Researcher: The site on this response regulatory domain-containing protein from Chloroflexota poses a mixed chemical problem: a minibinder must cover exposed hydrophobic helix faces while satisfying the polar groups and strand backbone around them.

The target is MSQPYAIVIEDDPQLSLIYITALQQAGFDAALDVNGDQYMTLLSAAEPDLVILDLHLPYADSGGVFDAIRAAAPKATIVVVTADFVKAKLFEGQADHVLIKPVSTGRLIRIAKAARGLE

The starting binder is SHFAAYNRLKQSKPMKAFNKEFKKESKKARAEAEAEEEEEGEEEDEDELQDRAFMKTFRKFFKKYGKDIIKIIKQ

How should I read the outcomes?

Modeller: All structures and binding changes here are computed, not measured. Each design mutates the parent, the best binder so far, and is compared with it.

Researcher: What do D51Y and M55I do?

Modeller: They are predicted to destabilize the complex severely. Binder Asp51 hydrogen-bonds to the backbone and side chain of target Thr105, while Met55 touches target Ile18. The mutant has no reliable placement, perhaps because tyrosine cannot replace a compact carboxylate, though either mutation could be responsible.

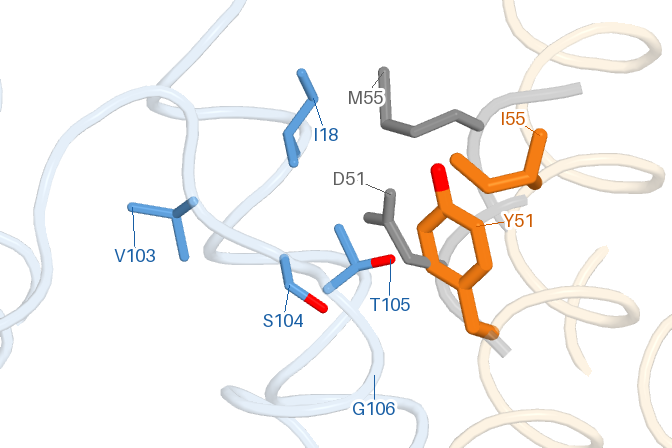
D51Y and M55I near target Ile18 and Thr105, with old side chains gray, new ones orange and target residues blue. Here and below, any dashes link polar atoms that lie close in one sampled model; the discussion ignores those that don't recur across predictions.

Researcher: And Y6L with F62M?

Modeller: That design is predicted to bind more weakly. Binder Leu6 keeps target Ile20 and reaches Ala31 and Leu32, but loses tyrosine's other contacts, including a hydrogen bond to the target's Phe28 backbone. Met62 retains target Leu17 but drops Gln14, which the ring also covered.

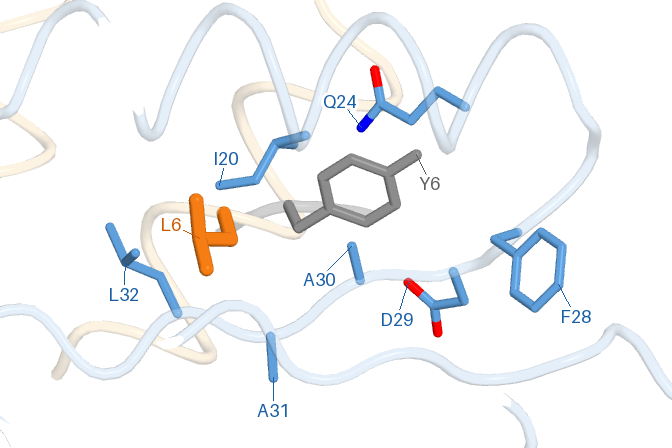
Y6L beside target Ile20, Phe28, Ala31 and Leu32.

Researcher: What about Y6H, L9E and F54L?

Modeller: They are predicted to be strongly deleterious. The binder shifts, and neither His6 nor Glu9 holds the target. Leu54 keeps target Thr105 but loses Thr21, Ala22 and Gln25. Placing a charge near target Leu17 and Ile20, which Leu9 grazed, may add to the cost.

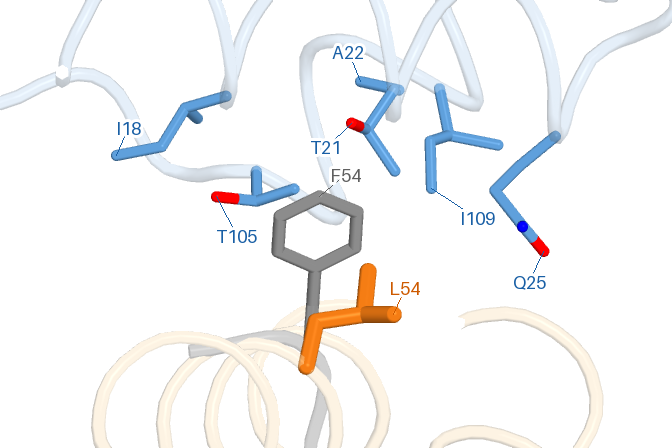
F54L near target Thr21, Ala22, Gln25 and Thr105.

Researcher: Suppose F54L comes with F3Y and K10R?

Modeller: Binding is predicted to weaken sharply. In the parent, binder Phe3 touches target Tyr5 and Asp29, and Lys10 forms a salt bridge with Asp29. These mutations look conservative, but the mutant's position is too uncertain for contacts to explain the loss.

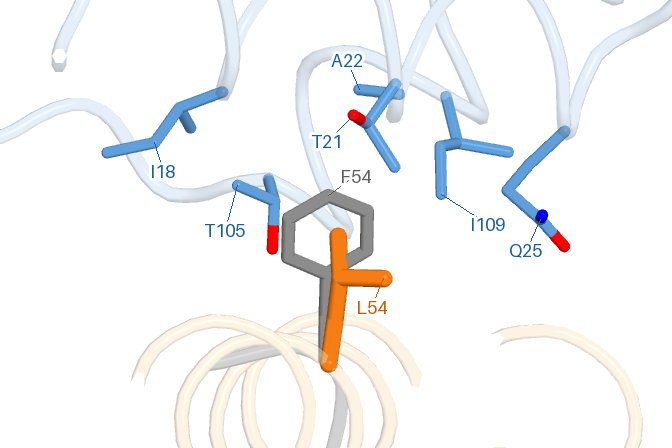
F54L with target Ile18, Thr21, Thr105 and Ile109.

Researcher: And F54L with F22Y and I69M?

Modeller: That is predicted to be neutral, so the parent stays. Binder Tyr22 still meets target Gln25, and Met69 still meets Leu17. Leu54 again keeps only target Thr105, so losing this ring can be tolerated, at least in this combination.

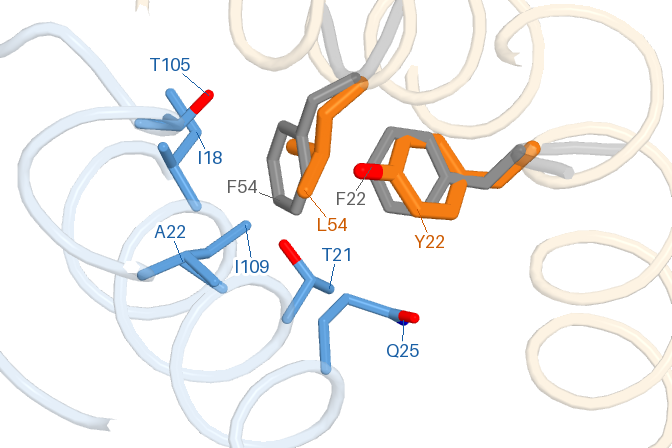
F54L and F22Y near target Thr21, Gln25 and Thr105.

Researcher: How do F18Q, D47V and Q50M fare?

Modeller: They are predicted to destabilize the complex. Binder Gln18 loses the ring's contacts with target Thr21 and Gln25. Val47 stays beside target Arg110 but cannot keep aspartate's salt bridge. Met50 gains target Ile109, apparently too little to compensate.

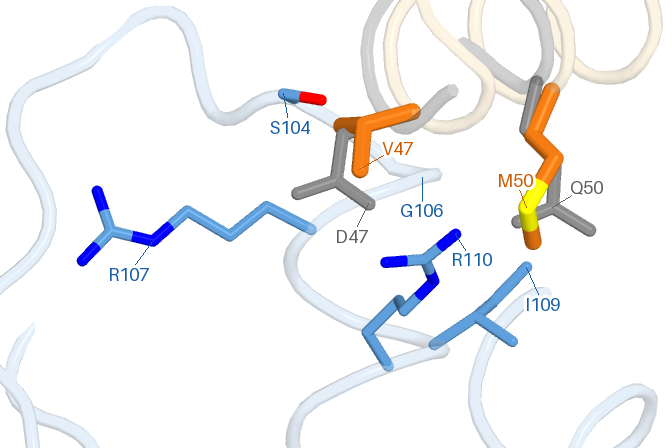
D47V and Q50M beside target Gly106, Ile109 and Arg110.

Researcher: What if Y6L is paired with H2R?

Modeller: The pair is predicted to be neutral. Binder Arg2 loses histidine's hydrogen bond to the target's Leu32 backbone, and Leu6 touches only target Ile20 and Ala31. Tyr6 thus looks dispensable, which casts suspicion on F62M in the earlier pairing.

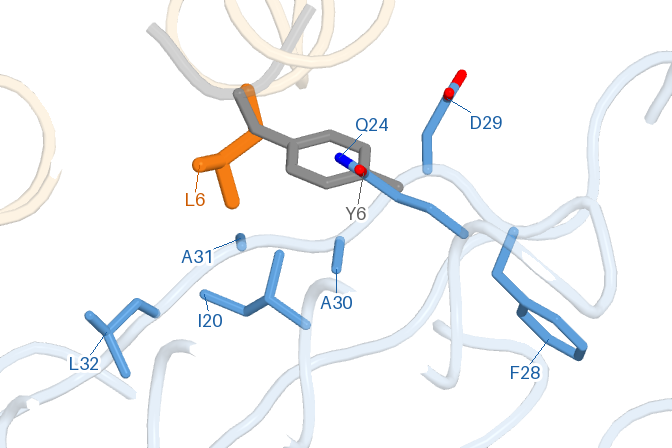
Y6L with target Ile20, Gln24 and Ala31.

Researcher: What happens with K10F and F62V?

Modeller: The design is predicted to bind more weakly. Binder Phe10 keeps target Gln24 but has no charge to pair with Asp29. Val62, probably too short, loses target Gln14 and Leu17. Either loss could matter.

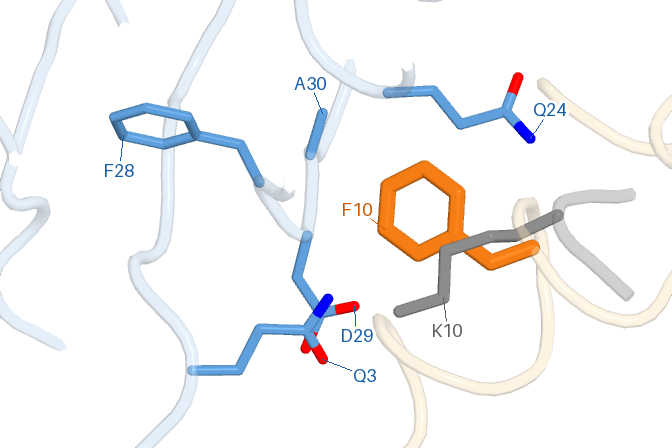
K10F near target Gln24 and Asp29.

Researcher: And A4L with F61V?

Modeller: They are predicted to strengthen binding greatly, and this design becomes the parent. Neither new side chain holds the target steadily, and binder Phe61 had only grazed target Leu17 and Thr21. The binder shifts: its Met15 and Phe18 gain target Leu17, and Phe22 gains Thr21, while Tyr6 loses target Ile20 and its hydrogen bond. Removing the bulky ring may let the helices settle differently, but neither mutation appears alone.

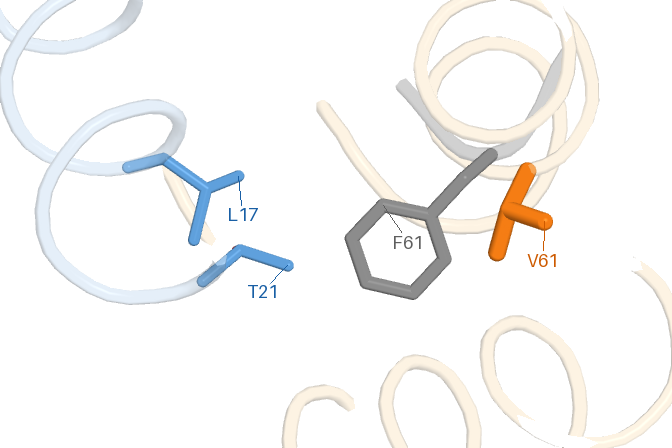
F61V beside target Leu17 and Thr21.

Researcher: On that parent, what do L4R, F22Q and D47Q do?

Modeller: They are predicted to be highly deleterious. No dependable arrangement emerges. Binder Phe22 had covered target Thr21, and Asp47 had paired with target Arg110. Glutamine supplies neither a ring nor a charge, which may explain the result.

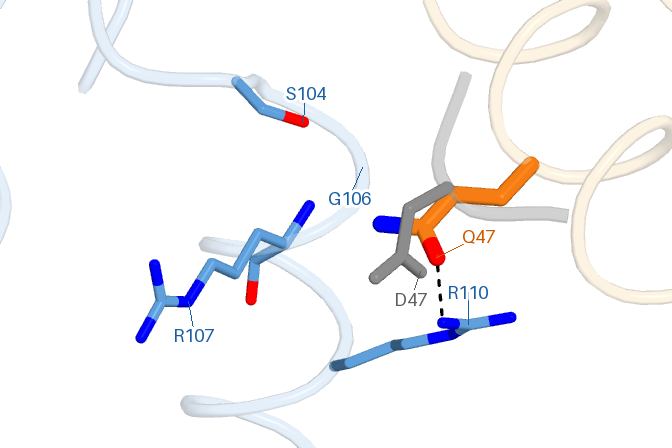
D47Q near target Gly106, Arg107 and Arg110.

Researcher: What about L4E and F58P?

Modeller: They are predicted to destabilize the complex drastically, leaving its geometry unresolved. Binder Leu4 had no steady contact, whereas Phe58 covered target Gln14, Leu17 and Ile18. Proline removes that surface and probably distorts the binder's third helix.

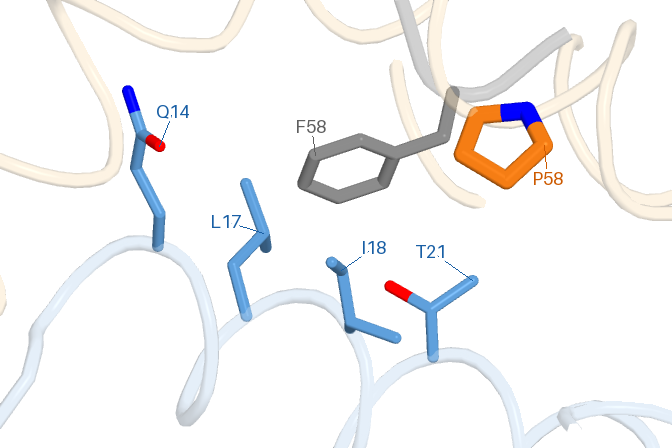
F58P with target Gln14, Leu17 and Ile18.

Researcher: And A5W with I70M?

Modeller: That design is predicted to be neutral and is not kept. Binder Trp5 only brushes target Leu32. Met70 keeps isoleucine's contact with target Pro13 and also touches Gln14 and Leu17, so broader contact need not bring a predicted gain.

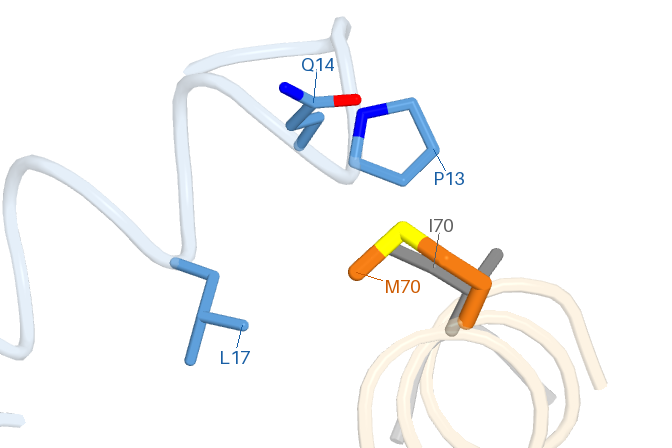
I70M beside target Pro13, Gln14 and Leu17.

Researcher: How about L4F and D51L?

Modeller: They are predicted to weaken binding. Binder Phe4, like leucine, makes no steady contact. Leu51 touches target Thr105 but cannot accept aspartate's hydrogen bonds, and binder Asp47 loses target Gly106 and Arg107. Exposed backbone NH groups at the start of this target helix probably favor a carboxylate.

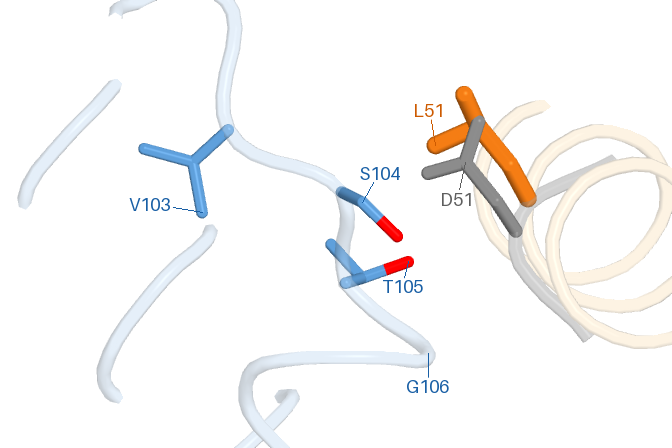
D51L near target Ser104, Thr105 and Gly106.

Researcher: What of N7S, D47S and M55P?

Modeller: The trio is predicted to be deleterious. Binder Ser47 trades the salt bridge for hydrogen bonds to target Arg110 and the Gly106 backbone, while binder Asp51 moves its bonds from target Thr105 to Ser104 and Gly106. Pro55 loses target Ile18 and may kink its own helix. Binder position 7 stays out of contact.

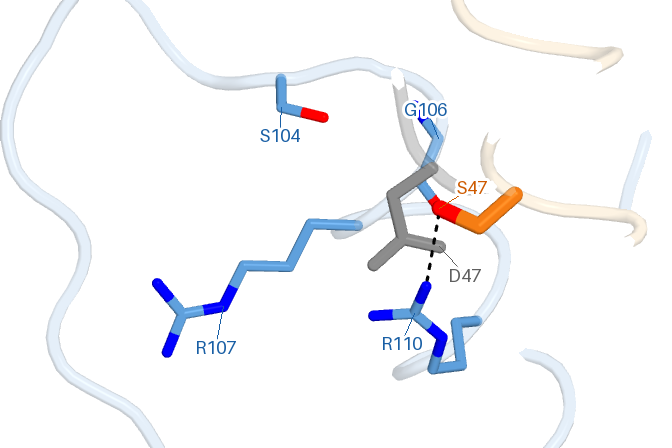
D47S beside target Gly106 and Arg110.

Researcher: And D47S with E46H and F58A?

Modeller: The design is predicted to bind far more weakly, with no trustworthy placement. Binder Glu46 only skimmed target Arg110, but losing it and Asp47 removes neighboring negative charges. Alanine also cannot cover target Leu17 and Ile18 as Phe58 did, so several causes are plausible.

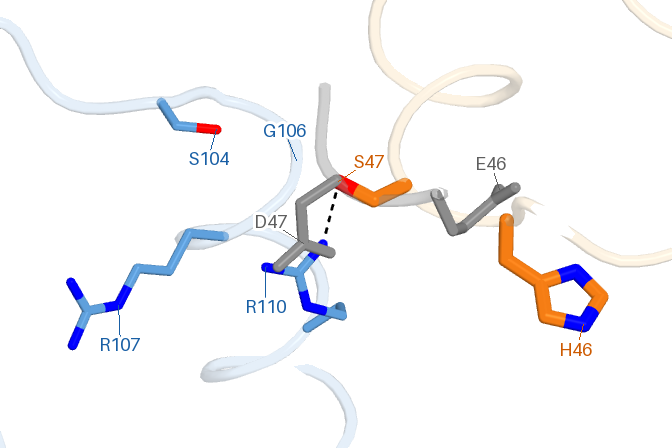
D47S and E46H near target Arg107 and Arg110.

Researcher: What do L4Y, E46K and F62L do?

Modeller: They are predicted to destabilize the complex. Binder Tyr4 and Lys46 make no lasting contact, though lysine might be repelled by target Arg110. Leu62 keeps target Gln14 but loses Leu17, and binder Phe18 loses target Thr21.

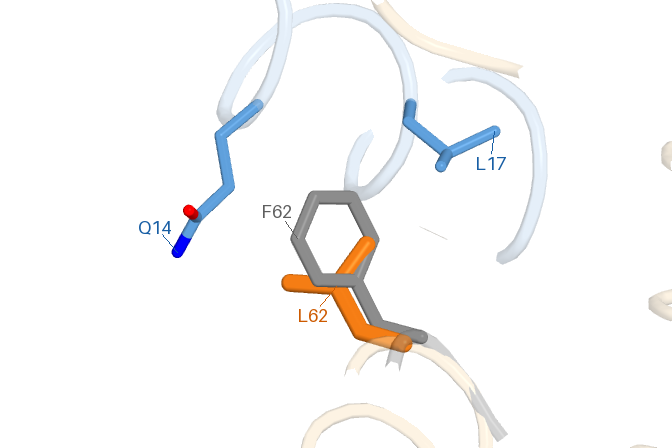
F62L with target Gln14 and Leu17.

Researcher: And Y6S, N7E and D45T?

Modeller: They are predicted to be beneficial, and this design becomes the parent. Binder Tyr6 had been touching only target Ala31. Ser6 keeps that contact, adds Leu32 and hydrogen-bonds to its backbone, while the binder's Ala5 backbone bonds to target Gln38. A small polar residue may fit closer to the strand. Glu7 and Thr45 make no steady contact, but could still contribute.

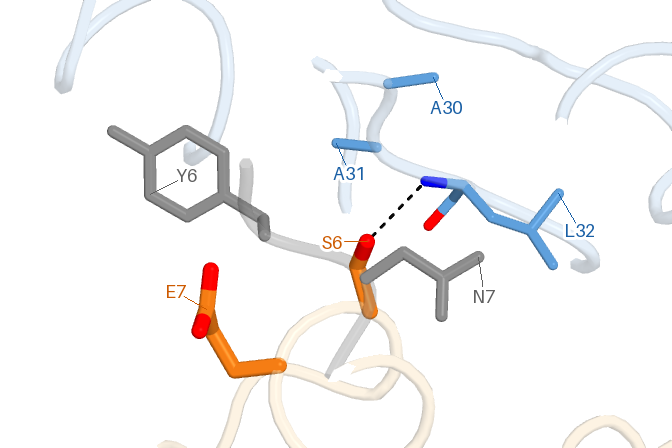
Y6S and N7E near target Ala30, Ala31 and Leu32, with the old binder laid onto the new pose.

Researcher: What about F62L with I73R?

Modeller: Binding is predicted to weaken. Binder Leu62 again loses target Leu17. Arg73 gains hydrogen bonds to target Ser16 and the Pro13 backbone, but gives up isoleucine's contact with Leu32, and the bond to target Gln38 disappears. The new polar contacts apparently do not repay the losses.

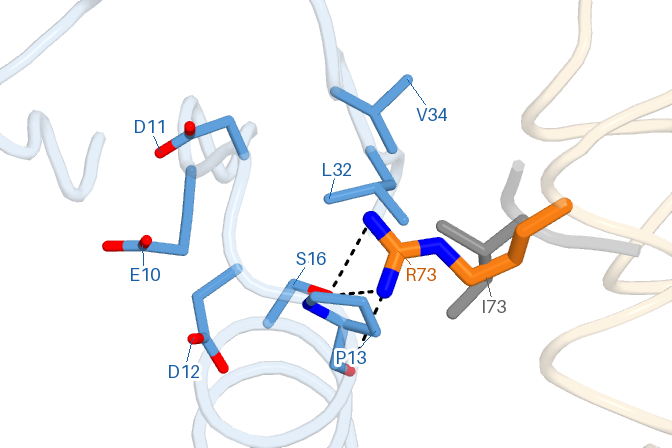
I73R beside target Pro13, Ser16, Leu32 and Val34.

Researcher: Which design is best overall?

Modeller: The one carrying A4L, Y6S, N7E, D45T and F61V, which is predicted to bind far more tightly than the start, with a confidently modelled interface.

Its sequence is SHFLASERLKQSKPMKAFNKEFKKESKKARAEAEAEEEEEGEEETEDELQDRAFMKTFRKVFKKYGKDIIKIIKQ

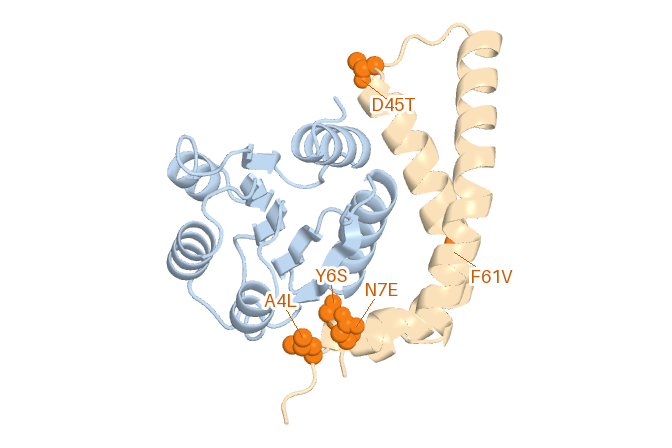
The final complex, with the target pale blue, the binder pale orange and side chains that differ from the start as orange spheres.

Researcher: What does this target want from a binder?

Modeller: The predictions favor hydrophobic cover over target Leu17, Ile18 and Thr21, supplied by binder Phe18, Phe22, Phe58 and Phe62, with Met15 and Ile69 alongside. Binder Phe54 extends that cover, though leucine can be tolerated, and Ile73 suits target Pro13, Leu32 and Val34.

Around that patch, they favor matched polar groups: binder Asp51 at target Thr105, Asp47 at Arg110, Lys10 at Asp29 and a small Ser6 at the Leu32 backbone. The best design also has valine rather than a ring at binder position 61, beside Leu4 as its partner mutation.

They disfavor replacing either aspartate, shrinking Phe58 or Phe62, and putting proline in the third helix. Because the mutations always come in groups, each single-position preference remains an inference.